The target is a DUF6285 domain-containing protein from Actinomycetota, possibly a single domain of it: MQYRPDADELLDAVADLLERQVIAAVPPHLQHQVRVAANLCRILQREAQLGTTNDDAERHRLAALLGHDGSLLELRAELAARLDDPAPLDAVTDRAVRDALLATVRADLAIAKPGYDATAGTP

The starting design is a 65-residue minibinder: RRRRRRRLTRRRRRRAYRAILLFKLNAERLDWPTRIAGIAVEHESLNNDLDPREVAEEVRRRVFV

This is the structural model for those sequences.
């Protein structure tokens, strides 16, 4: 039998403990800090779940924009360099860059603050 | 009462796109609250074609409320 708790499972357990037991057990002036800690665990949990898939998807979108493959770091830097120009982009290129960047930003939000774009007035 | 928000010009959009890529190249050095706020501002700028400065207060309310 193989037992292999991944980071997802470990972070879920820690965040769950903080949320369900520790917040209620600490003095009120610490409750916000415990909630921040639990939220950090949830962010890391989602990063463990989604990070590689999101990075691969971003790399594909950038490679399509630039017309060649490369590492994610190289592709980000190359596109930034191409955008360093005072001339406006043509409309087709502008739309393509916007759509690629928006898809990436939405993937980032799924890790960092899920539901952000679907909710107004989130408490 | 809804306010009309100023749309970005094509040149300002180019600069905003570049800023997003540069933010991503350096985001790992930032704490998570700062990263979250930055990502949210990027979303509003891209999704609604808006100047990030005009949406920063709305983003703060939505992220930190």
């Amino acid at each position: 039998m193989q037992y292999r708790p991944d980071a997802d499972e470990l972070l879920d357990a820690v965040a769950d403990l903080l949320e369900r037991q520790v917040i209620a057990a600490v003095p009120p002036h610490l409750q916000h800090q415990v909630r921040v800690a639990a939220n950090l665990c949830r962010i890391l949990q989602r990063e463990a779940q989604l990070g590689t898939t999101n990075d691969d998807a971003e790399r594909h979108r950038l490679a399509a924009l630039l017309g060649h493959d490369g590492s994610l770091l190289e592709l980000r830097a190359e596109l930034a360099a191409r955008l360093d120009d005072p001339a406006p982009l043509d409309a087709v290129t502008d739309r393509a860059v916007r759509d690629a960047l928006l898809a990436t930003v939405r993937a980032d939000l799924a890790i960092a603050k899920p539901g952000y774009d679907a909710t107004a007035g989130t408490p | 009462r809804r306010r009309r928000r100023r749309r970005l010009t094509r040149r300002r959009r180019r600069r905003a796109y570049r800023a997003i890529l540069l933010f991503k190249l350096n985001a790992e050095r930032l704490d998570w609250p700062t990263r979250i706020a930055g990502i949210a501002v990027e979303h509003e700028s891209l999704n609604n074609d808006l100047d990030p400065r005009e949406v920063a207060e709305e983003v703060r309310r939505r992220v930190f409320v």

The site is largely helical. Binder helix 1 lies along target residues R76 to L101, including the loop around P88. Helix 2 covers target L101 to Y116 and reaches L40 and I43, while the end of helix 3 meets target K113 and Y116. All structures here are predicted, and every binding outcome is inferred from them, never measured. Each step mutates the parent, the best binder so far.

## Step 1

With R10P, R11A, V63A and V65S, predicted binding holds steady. Binder positions 10 and 11 let go of target P88 and L89. A63 stops packing on target Y116 but keeps the backbone hydrogen bond to K113, and position 65 has no stable contact before or after. The lost contacts appear dispensable, and the parent is kept.

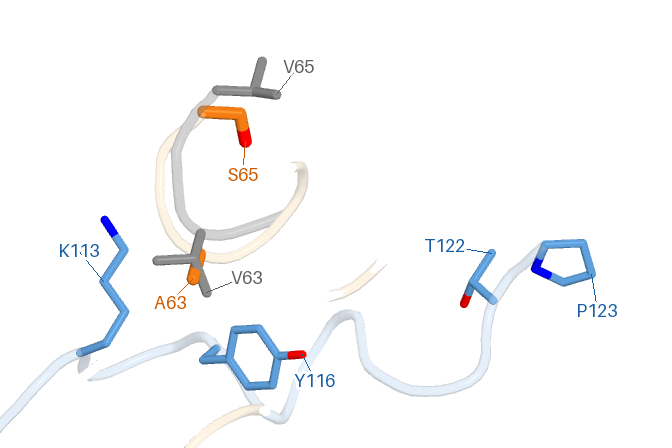
V63A and V65S near target K113 and Y116, with old side chains in gray, new ones in orange and target residues in blue. Only one of the repeated predictions is pictured each time, with dashes for its possible hydrogen bonds; only those that persist from model to model count as bonds in the text.

## Step 2

R10N, Y17N, L22T and R62M together yield a far looser predicted binder and are discarded. Binder Y17 packs against target L89, V97, R98 and L101 and hydrogen-bonds to D94, whereas the short asparagine reaches only L101. N10 leaves the target loop, T22 loses a glancing contact with A80, and M62 exchanges Y116 and T119 for A120. Losing the aromatic ring is a plausible main cause, though it is not isolated.

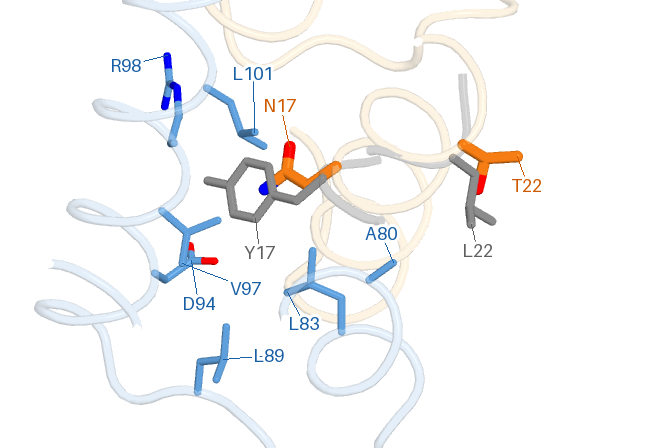
Y17N and L22T beside target A80, L89, D94, V97 and L101.

## Step 3

The variant with R14Y, Y17Q, W32M and I36M is expected to bind far less avidly than the parent, and is dropped. It cannot be placed reliably on the target, so only the old contacts offer clues. Binder R14 hydrogen-bonds to the backbone of target R82, L83, D85 and A87, a network that tyrosine's lone hydroxyl could hardly reproduce. The Y17 ring also goes, along with W32, which covers target L40, I43 and A112, and I36, which meets A112 and K113.

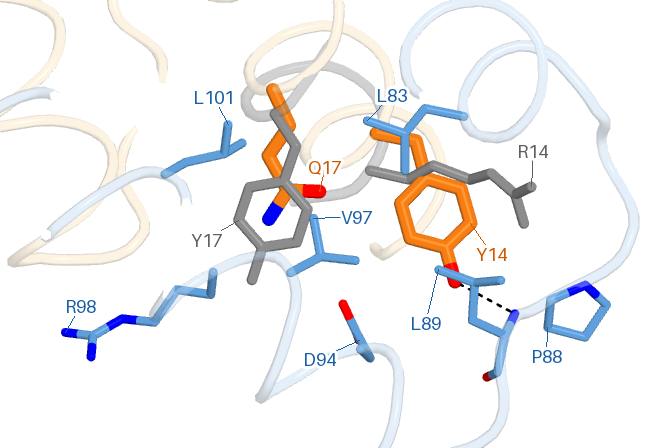
R14Y and Y17Q with target L83, L89, D94 and L101.

## Step 4

Under R10Y, R13F, A40M and L46K, computed affinity falls sharply, and the parent stays. No dependable complex emerges. Phenylalanine cannot keep the salt bridge from binder R13 to target D94, and methionine may crowd target Y116. Lysine brings a charge to where L46 packs on target L101, L102 and V105. Any of these could contribute.

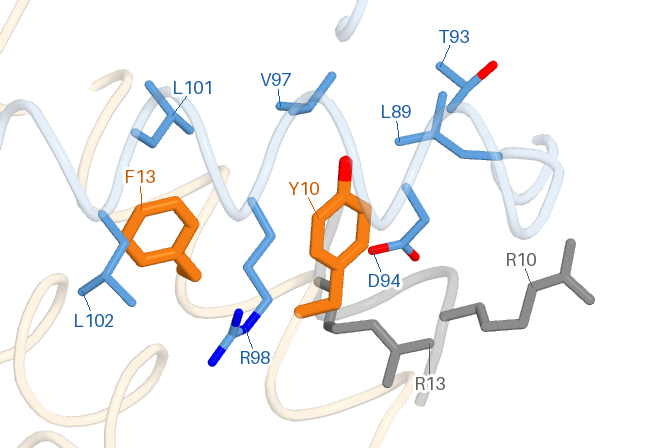
R10Y and R13F, laid onto the parent's pose, near target L89, D94 and V97.

## Step 5

The binder is changed by E42S, and what follows is a predicted enhancement of binding. Glutamate packs on target V105 but holds its negative charge close to target D108. Serine keeps the packing, and relief of the repulsion probably explains the gain. Some helix 1 contacts also shift, with binder Y17 now reaching target L83. This variant becomes the parent.

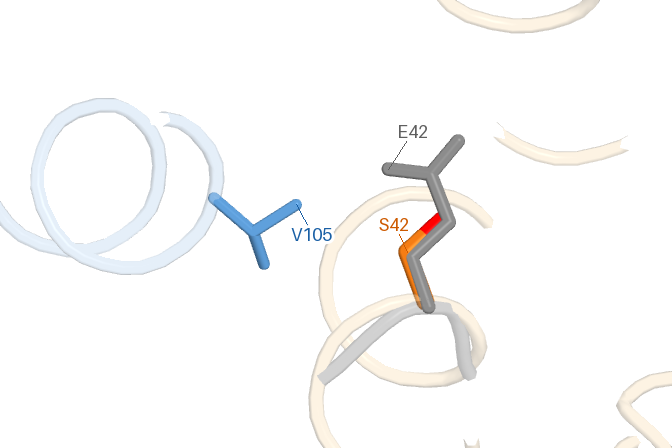
E42S beside target V105.

## Step 6

With the parent as the baseline, L46R greatly lowers predicted affinity and is not kept. The model no longer settles on a trustworthy pose. Leucine fits the nonpolar patch of target L101, L102 and V105, which is flanked by R98 and R106. Arginine would be both poorly solvated and close to like charges there, which suggests that lysine also contributed in step 4.

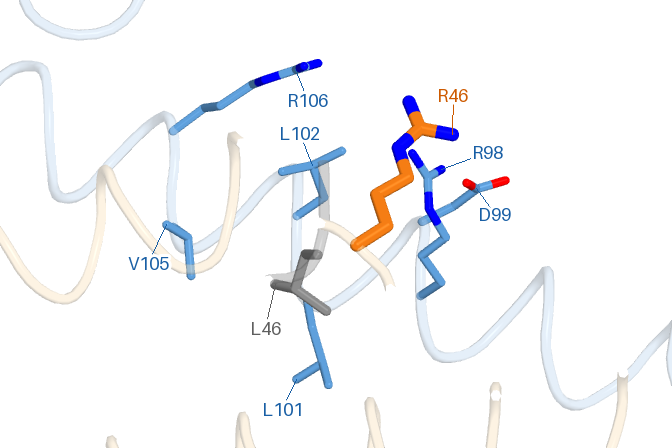
L46R, laid onto the parent's pose, among target R98, L101, L102, V105 and R106.

## Step 7

With R11M, R35Y, S42K and E44K, predicted binding weakens greatly. Binder E44 hydrogen-bonds to and packs on target Y116, while K44 meets A118 instead, and neighbouring H43 loses Y116 too. K42 only grazes target V105, Y35 trades a faint contact with E47 for one with D108, and M11 loses a faint one with P86. The loosened hold on Y116 may be responsible, and the parent is retained.

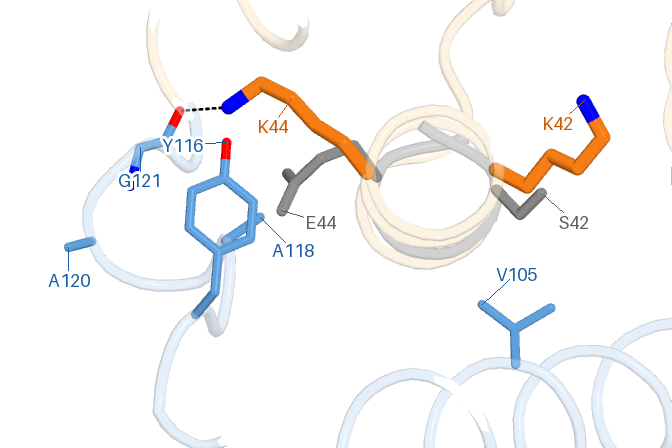
E44K and S42K near target V105, Y116 and A118.

## Step 8

V63A, applied alone, yields a binder predicted to be equivalent to the parent, which stays. Valine packs on target Y116 and alanine merely brushes it, so this contact from helix 3 seems to add little.

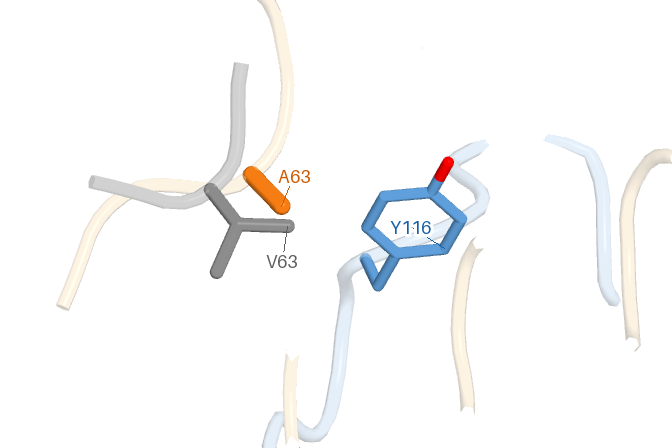
V63A beside target Y116.

## Step 9

The variant with L25I, R53D, V59A and V63A is predicted to bind more avidly than the parent, and replaces it. I25 packs on target R76 as leucine did, D53 makes no lasting contact, and position 59 still just skims target Y116. A63 exchanges packing on Y116 for a backbone hydrogen bond to K113, yet this mutation was neutral alone. The contacts do not explain the gain or assign it to any one mutation.

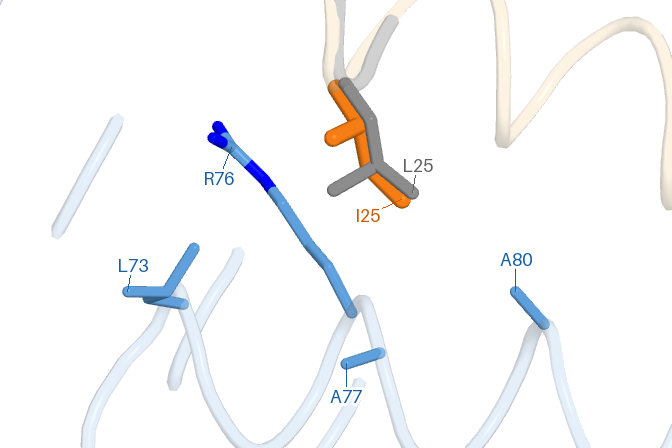
L25I with target L73, R76, A77 and A80.

## Step 10

Under W32Y, R62E, A63V and V65S, predicted affinity hardly moves, and the parent is kept. Y32 still covers target L40 and I43, exchanges A112 for L44, and hydrogen-bonds to E47, so a smaller aromatic ring appears to serve. E62 keeps target Y116 but loses A120, V63 regains Y116, and S65 remains marginal.

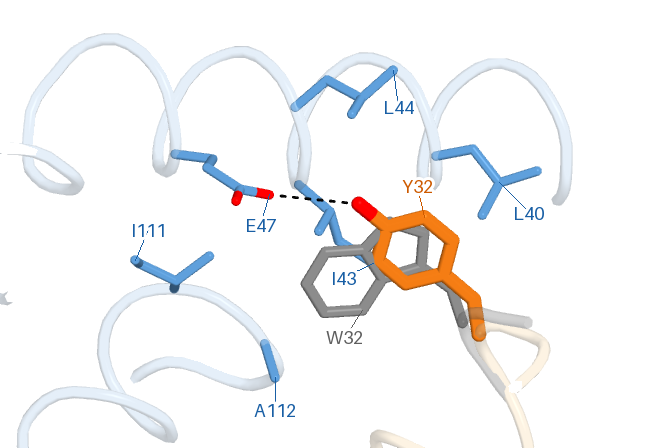
W32Y against target L40, I43, L44 and E47.

## Step 11

The binder is changed by I20V, with no net effect on computed binding. Either side chain only skims target V105, so the missing methylene probably buries little surface. The parent keeps I20.

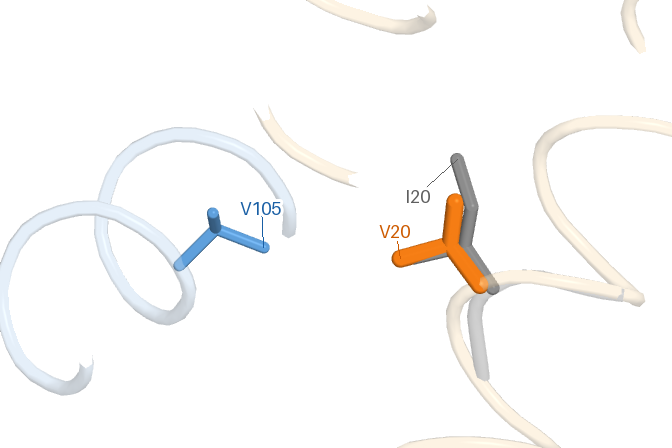
I20V near target V105.

## Step 12

Relative to the parent, R14F, Y17E, L46Q and A59K lower predicted affinity steeply and are discarded. No credible binding pose is found. Phenylalanine cannot donate R14's hydrogen bonds to the target backbone, E17 would bring a like charge toward target D94, and Q46 puts a polar group on the nonpolar patch. K59 replaces a peripheral residue. The individual effects cannot be separated.

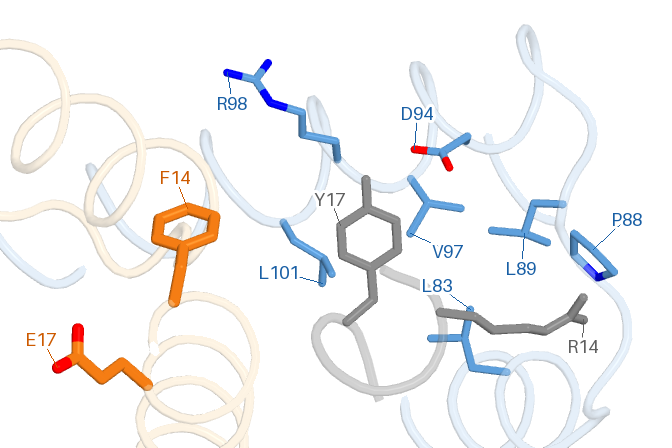
Y17E and R14F, laid onto the parent's pose, with target L83, L89, D94 and L101.

## Step 13

With R12G, predicted binding is essentially unchanged, and the parent stays. Neither residue engages the target. Glycine can destabilise a helix, and some contacts elsewhere lapse, including that of binder A63 with target K113, but no clear cost appears.

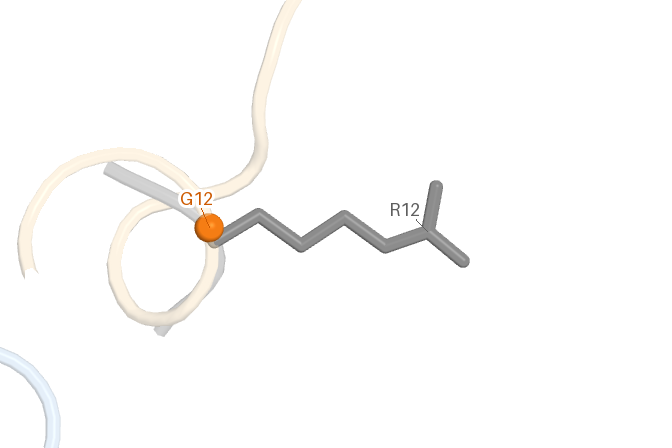
R12G, with no target residue close enough to be drawn.

## Step 14

R10P, L22I, E44D and A56L yield a binder modelled as comparable to the parent, which is retained. D44 preserves both the hydrogen bond and the packing with target Y116, suggesting that a shorter acid can do what lysine did not. P10 gives up only faint contacts, I22 still brushes target A80, and L56 stays clear of the target.

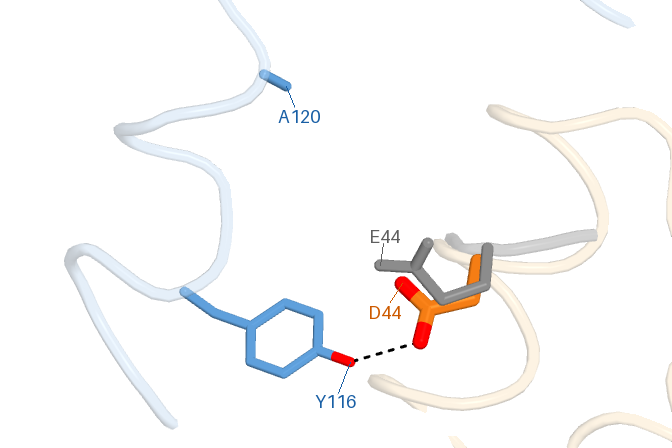
E44D beside target Y116 and A120.

## Step 15

The S42M variant is expected to bind about as well as the parent and is not adopted. Methionine packs on target V105 as serine does. That such different uncharged residues perform alike supports the inference that step 5 owes more to removing charge than to reducing size.

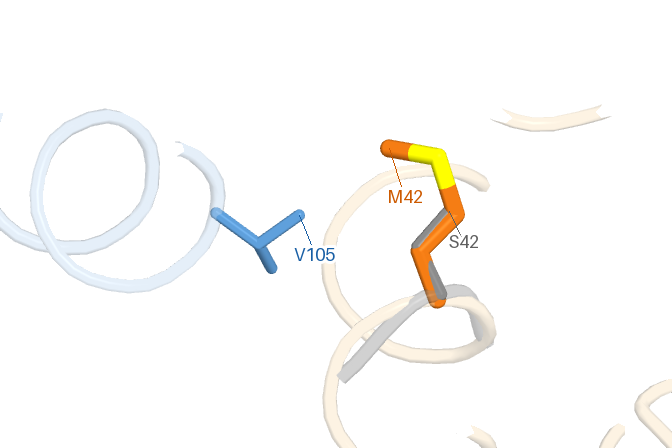
S42M beside target V105.

## Step 16

Under L46V, predicted affinity stays level, and the parent stands. Valine keeps the backbone hydrogen bond to target R98 and the packing on L102, but loses L101 and V105. Set against arginine, this suggests that nonpolar character matters more here than full coverage of the patch.

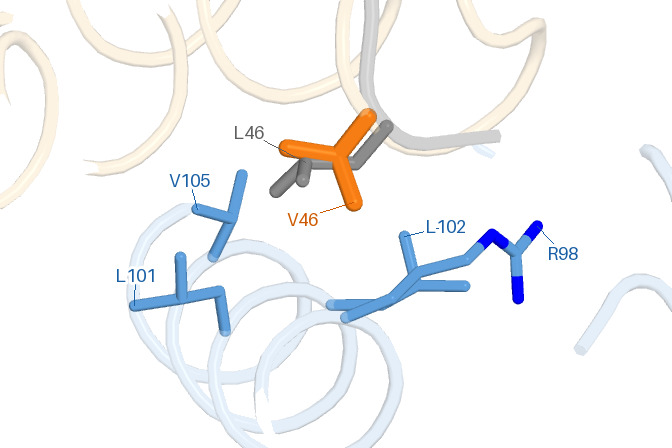
L46V with target R98, L101, L102 and V105.

## The resulting design

The best design is that of step 9, carrying L25I, E42S, R53D, V59A and V63A: RRRRRRRLTRRRRRRAYRAILLFKINAERLDWPTRIAGIAVSHESLNNDLDPDEVAEEARRRAFV

It is predicted to bind far better than the starting design, through a confidently modelled interface.

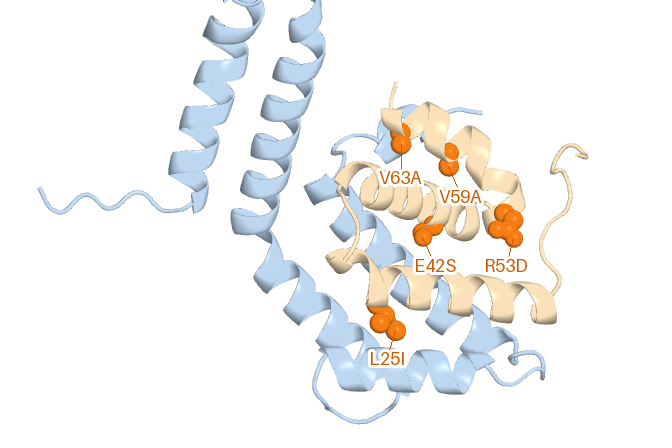
The whole final complex, with the target in pale blue, the binder in pale orange and side chains that differ from the start as orange spheres.

On binder helix 1, the predictions favor arginine at 14 for the target backbone from R82 to A87, and tyrosine at 17 for the surface around L89, V97 and L101. Every variant replacing either is predicted to fare much worse, although always with other mutations present. Salt bridges from binder R13, R18 and K24 to target D94, D84 and D108 accompany these apparent anchors, but are not tested individually.

On helix 2, the predictions favor an aromatic residue at 32 over target L40 and I43, an uncharged one at 42 beside V105 and D108, an acid at 44 for Y116, and leucine or valine at 46 against L102. Binder positions 10, 12, 20, 63 and 65 tolerate the changes seen in the neutral steps. What the predictions most directly advise against is glutamate at 42 and arginine at 46. Combined mutations also cast doubt on lysine at 42 or 44, and on lysine or glutamine at 46.